Nanobody mutations at an interface with ribosomal protein bS16

The target was small ribosomal subunit protein bS16 from the Parcubacteria group: MLTIRLQRVGRANDPNFRVVVVESKRAPRSGSFIEVLGSYNPRGKRTIQLKENRIRHWISHGAQTSATVHNLLVDAKIIEGKKRPV

The starting binder was a nanobody (VHH): QVQLVESGGGLAKPGGSLRLSCVATGTISMIIGMGWYRQAPGKDRELVAEIFLLGITNYADSVKGRFTISRDDAKNAVYLQMSDLKSEDTAVYYCNIVQLNRDGAELGIVDYWGQGTRVTVSS

The predicted pose of the binder on its target:
Amino acid sequence: MLTIRLQRVGRANDPNFRVVVVESKRAPRSGSFIEVLGSYNPRGKRTIQLKENRIRHWISHGAQTSATVHNLLVDAKIIEGKKRPV
Amino acid sequence: QVQLVESGGGLAKPGGSLRLSCVATGTISMIIGMGWYRQAPGKDRELVAEIFLLGITNYADSVKGRFTISRDDAKNAVYLQMSDLKSEDTAVYYCNIVQLNRDGAELGIVDYWGQGTRVTVSS
């Protein structure tokens, strides 16, 4: 089963985040992911990027989303739905 | 439109403690980051602490071990527990949130800032 979730990357004092699709029940730190679907850099340029068509592709093929990713995608207007408790 | 209301500032003695609170109201979207900045007279505004998704925190070196940031997503609130206060902590403290914003086809980030709460540390 495929899951879309956040992955924390970068140095301890310079955290960055990726949105990744992985085979389910793998730990995020395992480094085993299929594709990077987005990124968020809270420092430096303070940028967010989401690959909307790639995200929709994986969801249409049955990928599940973590609650945080689900809520992010709803607020980014990439998917519709009610927000989930985090 | 988002409004931020800070509270908890005031007068403290060296070694004392204060707890700052900030509550966001209005049209709230995904809050990807929340933080506290401060500005002493005649100086630039500087980062004090910030908290991101997944509970990841970042602190200025000058406050590490003394200040703790936390967030309450149910209340759209961010808190700064300040301990072991020093005179150099005297400043106006500003709450900041970073919110996801979509304007047509563009996905981006919008900052909102509070009006500030004064913290004074003196003997």

Every structure here was predicted and every binding outcome inferred from those predictions, with nothing measured. Numbering runs sequentially along each chain and follows no antibody scheme.

The site spanned helices, strands and loops of bS16. The nanobody's CDR1 lay against the helical residues N71, L72 and D75 and against Y40. CDR2 covered L6, R8, P15 and F17 on the strands, along with P42. CDR3 met a nonpolar patch around I48, L50 and A76 and formed salt bridges with E52 and R46. Each mutant was made from the current lead, initially the starting design.

1. The first mutation was L to Y at position 54 in CDR2, where leucine rested against target L6 and F17. The mutant was a poorer predicted binder. It could not be placed reliably on the target, so its contacts were unknown, though a large ring with a polar tip may have fitted this nonpolar spot badly.

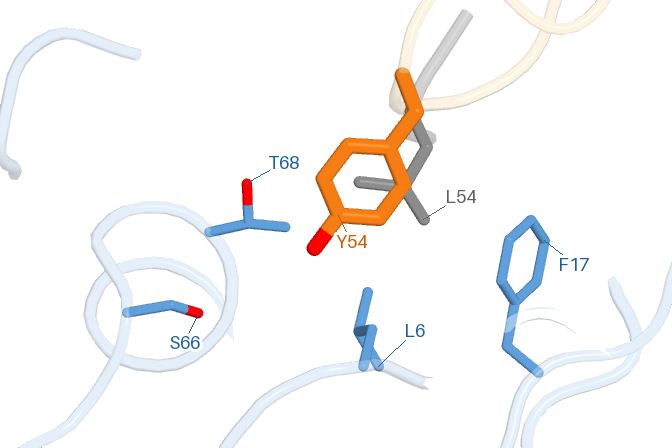
L to Y at position 54, with the old side chain gray, the new one orange, and target L6, F17, S66 and T68 blue. Dashes in these pictures mark polar contacts in a single prediction; the text follows the consensus of the predictions, so the two can differ.

2. S to E at position 29 put a negative charge on a CDR1 residue that only grazed target D75 and K83. Predicted affinity was lower. No dependable binding geometry emerged, leaving repulsion from D75 as no more than a possible cause.

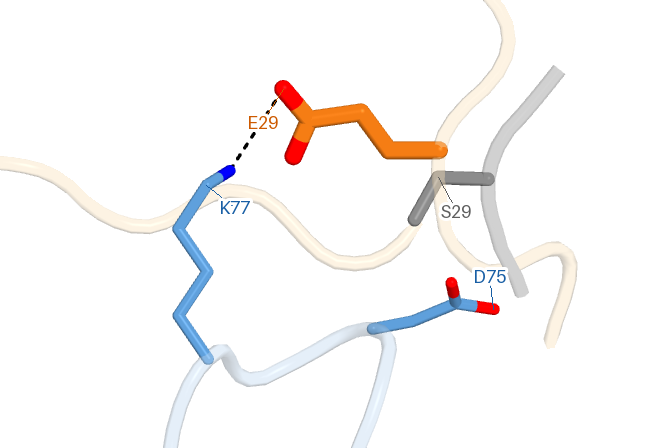
S to E at position 29, with target D75 and K77.

3. M to F at position 30 changed a CDR1 residue that lay against target N71, L72 and D75 and made a backbone hydrogen bond to D75. This mutant was predicted to bind far more tightly and became the current lead. Phenylalanine kept those interactions and added target T68, while binder R102 lost contact with target K77. A flat, rigid ring probably covered the helical surface better than the flexible methionine had.

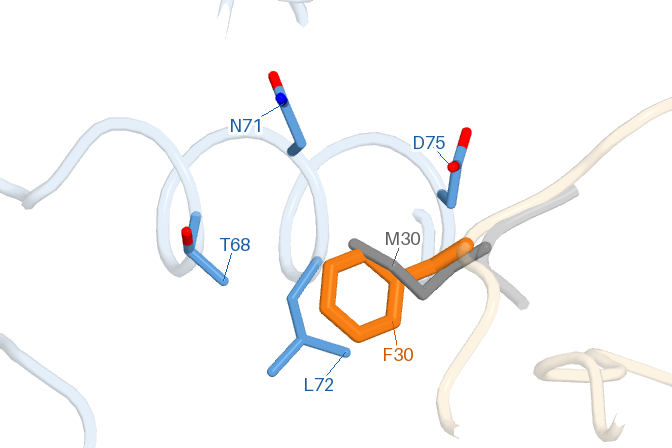
M to F at position 30, with target T68, N71, L72 and D75.

4. F to Y at position 30 added a hydroxyl to the ring that touched target T68, N71, L72 and D75. The mutation was predicted to be strongly deleterious. Tyrosine kept the backbone hydrogen bond but lost T68, and binder R102 regained target K77. An aromatic ring alone was evidently insufficient, perhaps because the hydroxyl lacked room or a polar partner.

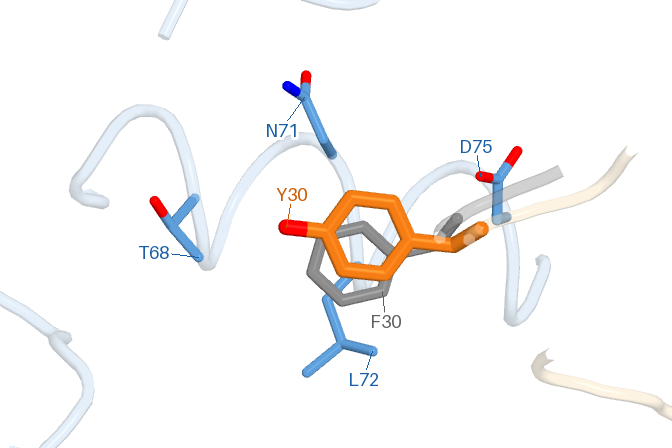
F to Y at position 30, with target T68, N71, L72 and D75.

5. L to G at position 107 removed a CDR3 side chain that sat against target I48, L50 and A76. Predicted affinity was much lower, and the modelled complex was too uncertain to assign contacts. Glycine would be expected both to uncover the nonpolar patch and to loosen the loop.

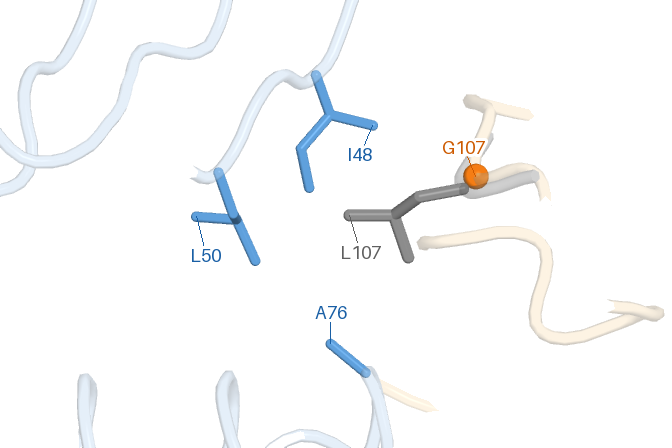
L to G at position 107, with target I48, L50 and A76.

6. F to I at position 30 exchanged the ring lying across target T68, N71, L72 and D75 for a branched aliphatic group. The result was a far poorer predicted binder. Isoleucine retained L72, D75 and the backbone hydrogen bond but reached neither T68 nor N71, suggesting that hydrophobicity could not replace the ring's reach and shape.

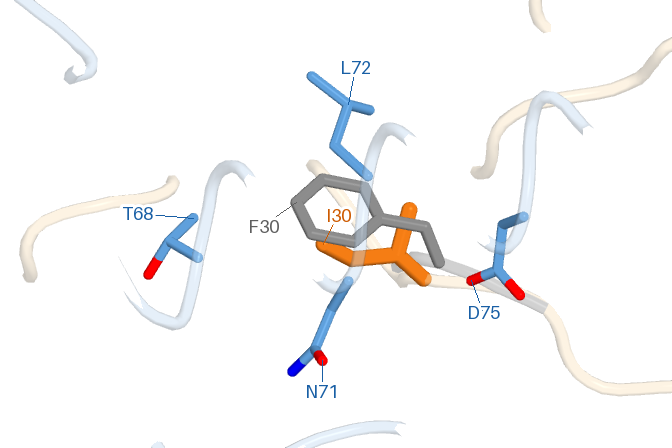
F to I at position 30, with target T68, N71, L72 and D75.

7. In CDR3, L to F at position 100 enlarged a residue set among target I48, L72, D75 and A76. The mutant was predicted to bind more weakly. F100 lost L72, and binder L107 lost I48 and A76, although binder I32, F52 and L53 gained target P42, R43 and Y40, respectively. The ring may have displaced CDR3 from its patch at a cost the new contacts did not repay.

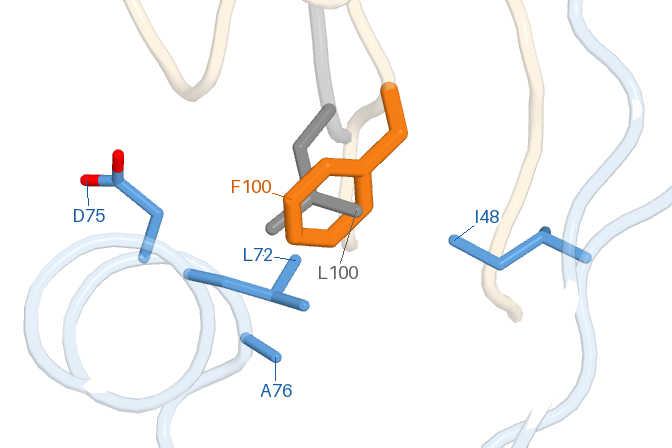
L to F at position 100, with target I48, L72, D75 and A76.

8. F to I at position 52 replaced a CDR2 ring that contacted target F17 and P42. This was predicted to be deleterious. Isoleucine kept both partners and added P15. Binder Y37 also gained a hydrogen bond to target R46, and binder V98 and L53 met target R46 and Y40, respectively. These gains did not explain the outcome, though aromatic packing against F17 may have mattered.

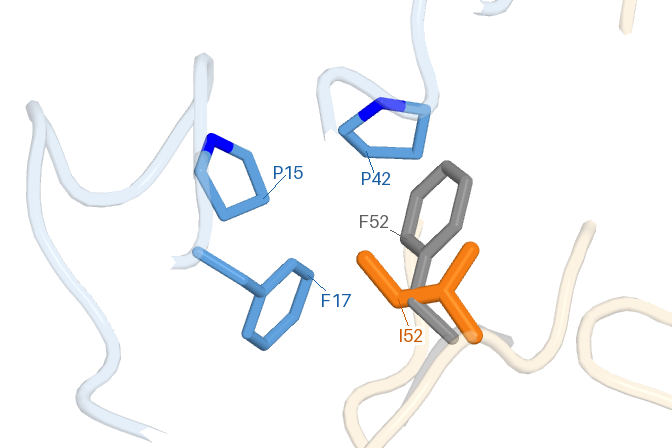
F to I at position 52, with target P15, F17 and P42.

9. I to V at position 56 trimmed one carbon from a CDR2 side chain touching target R8, P15 and F17. Predicted affinity was higher, and the mutant, which also carried F30, became the current lead. Valine touched the same residues, so the contacts offered no explanation. The smaller group may have settled against the strands with less strain.

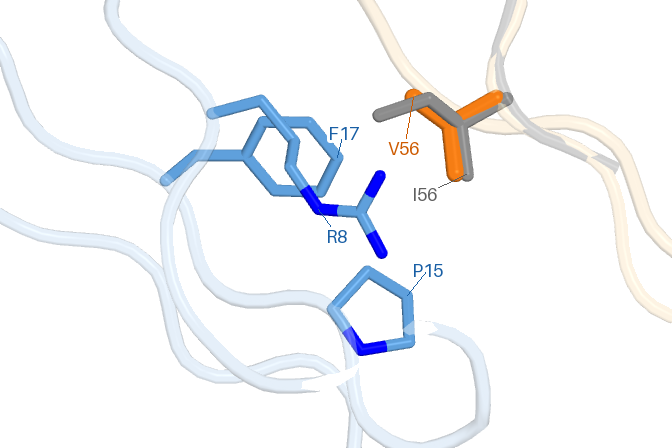
I to V at position 56, with target R8, P15 and F17.

10. L to I at position 54 moved the branch point of a side chain that now contacted target L6, Q7, R8 and F17. The mutant was a poorer predicted binder. Isoleucine held only L6 and F17, and neighboring binder L53 lost its own contact with F17. Together with the tyrosine result, this suggested a preference for leucine's particular shape.

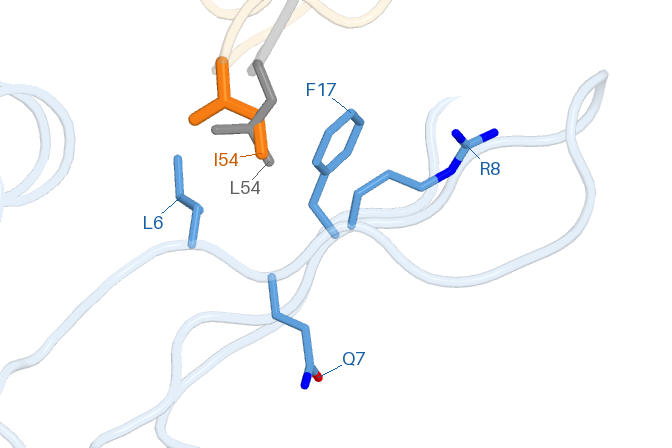
L to I at position 54, with target L6, Q7, R8 and F17.

11. D to W at position 111 replaced the CDR3 carboxylate that formed a salt bridge with target R46. Binding was predicted to be much weaker. Tryptophan still lay against the arginine, but a neutral ring apparently could not make up for the lost charge pairing.

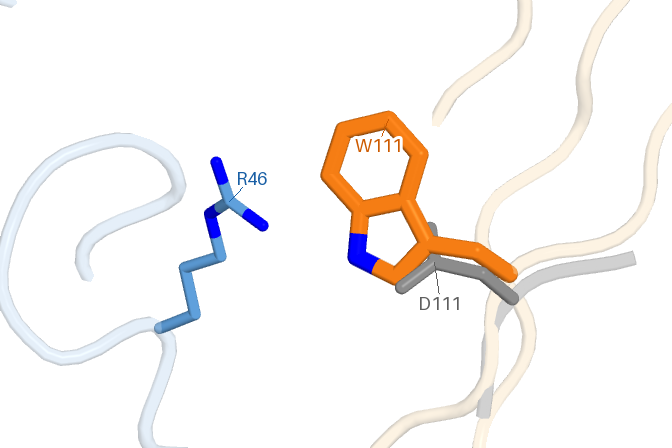
D to W at position 111, with target R46.

12. V to A at position 98 shortened a CDR3 residue in only glancing contact with target Y40 and R46. The mutation was predicted to be roughly neutral and was not carried forward. Alanine still brushed R46, while binder I109 gained target I48 and binder L100 lost target L72. The valine had probably contributed little to the interface.

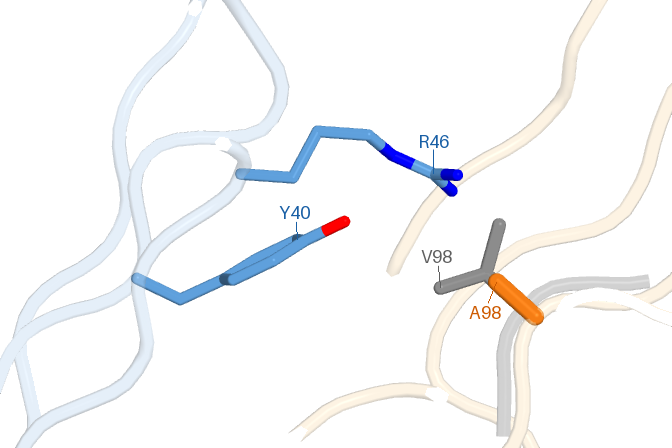
V to A at position 98, with target Y40 and R46.

13. L to H at position 107 placed a polar ring where leucine met target L50 and A76 in the current lead. Predicted affinity was far lower. Histidine kept both partners and added target E52, I78 and a hydrogen bond to the A76 backbone. Elsewhere, binder I109 gained target I48, while binder L54 and L100 lost target Q7 and L72, respectively. Burying a polar group against a nonpolar patch may have cost more than the hydrogen bond returned.

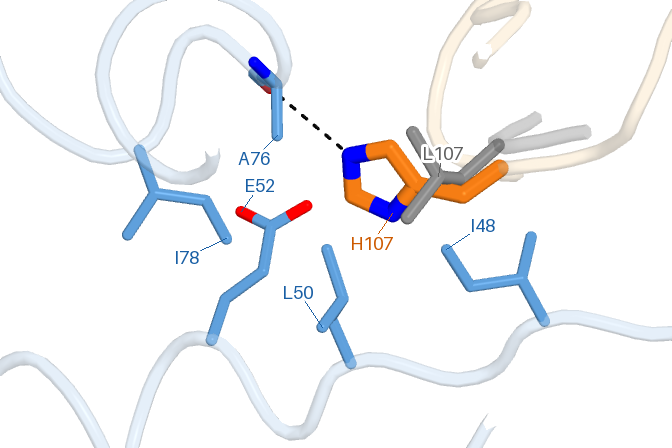
L to H at position 107, with target I48, L50, E52, A76 and I78.

14. F to M at position 30 restored the original residue in place of the ring on target T68, N71, L72 and D75. The reversion was predicted to be strongly deleterious. Methionine kept the backbone hydrogen bond and every partner but N71, while binder L53 and L54 lost target F17 and Q7, respectively. Because methionine reached T68 this time, phenylalanine's advantage probably came from its overall fit more than from that one contact.

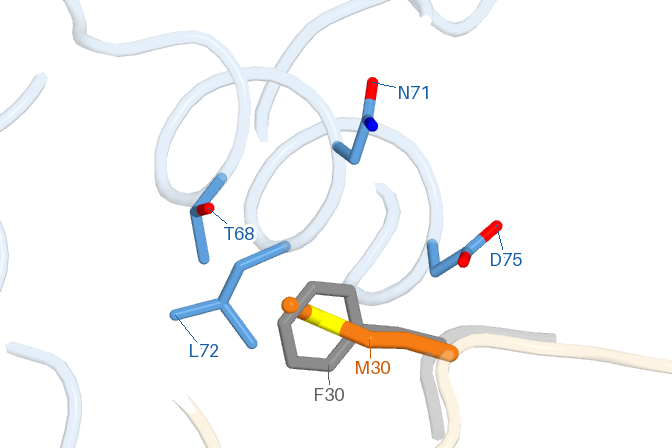
F to M at position 30, with target T68, N71, L72 and D75.

15. F to Q at position 30 substituted a flexible amide for the ring covering target T68, N71, L72 and D75. This mutant was predicted to bind much more weakly. Glutamine retained only L72, D75 and the backbone hydrogen bond. In CDR2, L53 lost target F17, and L54 lost target Q7 and R8. The polar side chain likely packed poorly on the helix and may have altered how the nanobody sat.

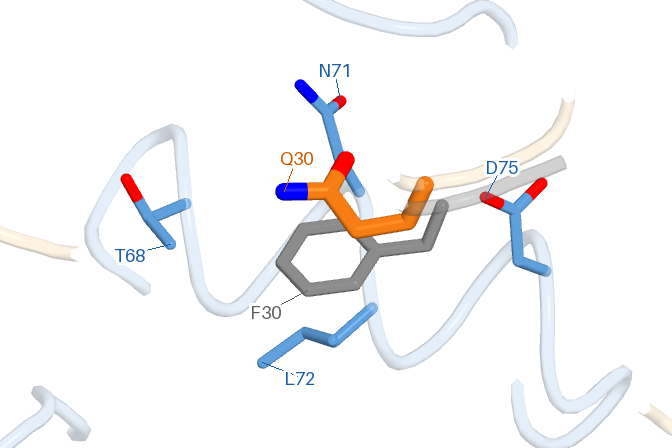
F to Q at position 30, with target T68, N71, L72 and D75.

16. I to L at position 32 shifted the branch point of a CDR1 side chain resting on target Y40. The mutation was predicted to be beneficial and was kept. Leucine held Y40 and also reached target I48, probably because branching farther from the backbone extended its nonpolar end toward that patch.

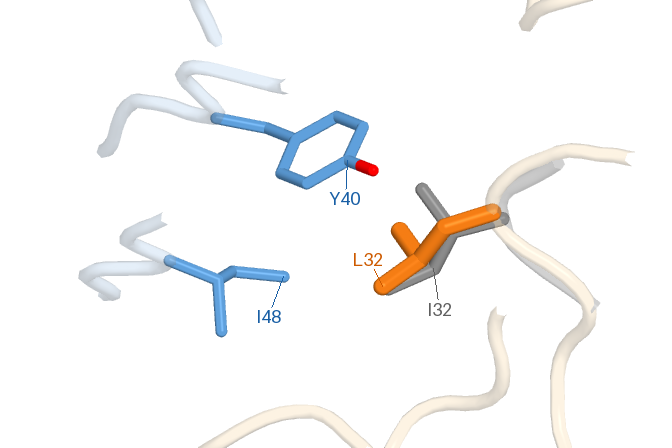
I to L at position 32, with target Y40 and I48.

The best design combined M to F at position 30, I to L at position 32 and I to V at position 56. It was a far better predicted binder than the starting nanobody, and its interface was modelled with confidence.

Its sequence was: QVQLVESGGGLAKPGGSLRLSCVATGTISFILGMGWYRQAPGKDRELVAEIFLLGVTNYADSVKGRFTISRDDAKNAVYLQMSDLKSEDTAVYYCNIVQLNRDGAELGIVDYWGQGTRVTVSS

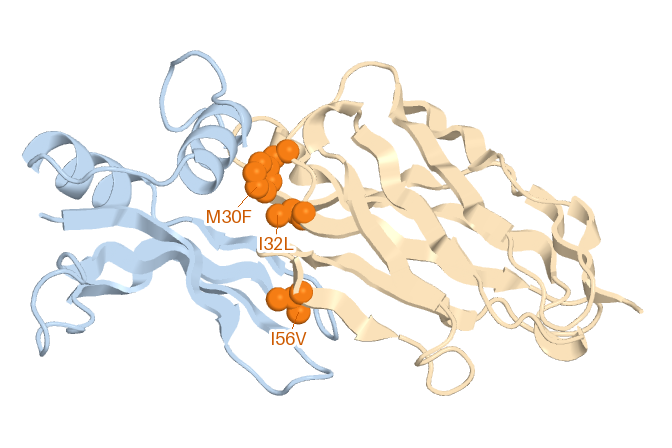
The final complex, with the target pale blue, the binder pale orange, and side chains that differ from the start as orange spheres.

Against this target, the predictions favored closely fitted nonpolar side chains supported by charge pairs. The helical surface from T68 to D75 was best served by phenylalanine at binder position 30, with tyrosine, isoleucine, methionine and glutamine all far behind. The region around target Y40, I48, L50 and A76 favored leucines at binder positions 32, 100 and 107. On the strands around target F17, the preferred binder residues were F52, L54 and the compact V56.

Among charged positions, the predictions favored keeping binder D111 opposite target R46. The final model also paired binder R102 with target E52 and binder E50 with target R43, and included packing by binder L53 and I109, but none of those positions was varied. Binder position 98 tolerated alanine. The predictions argued against larger rings at 54 or 100, isoleucine at 52 or 54, glycine or histidine at 107, and trading the charge at 111 for bulk. Added contacts alone were a poor guide to predicted affinity, which appeared to depend more on matching each side chain's shape and polarity to its patch.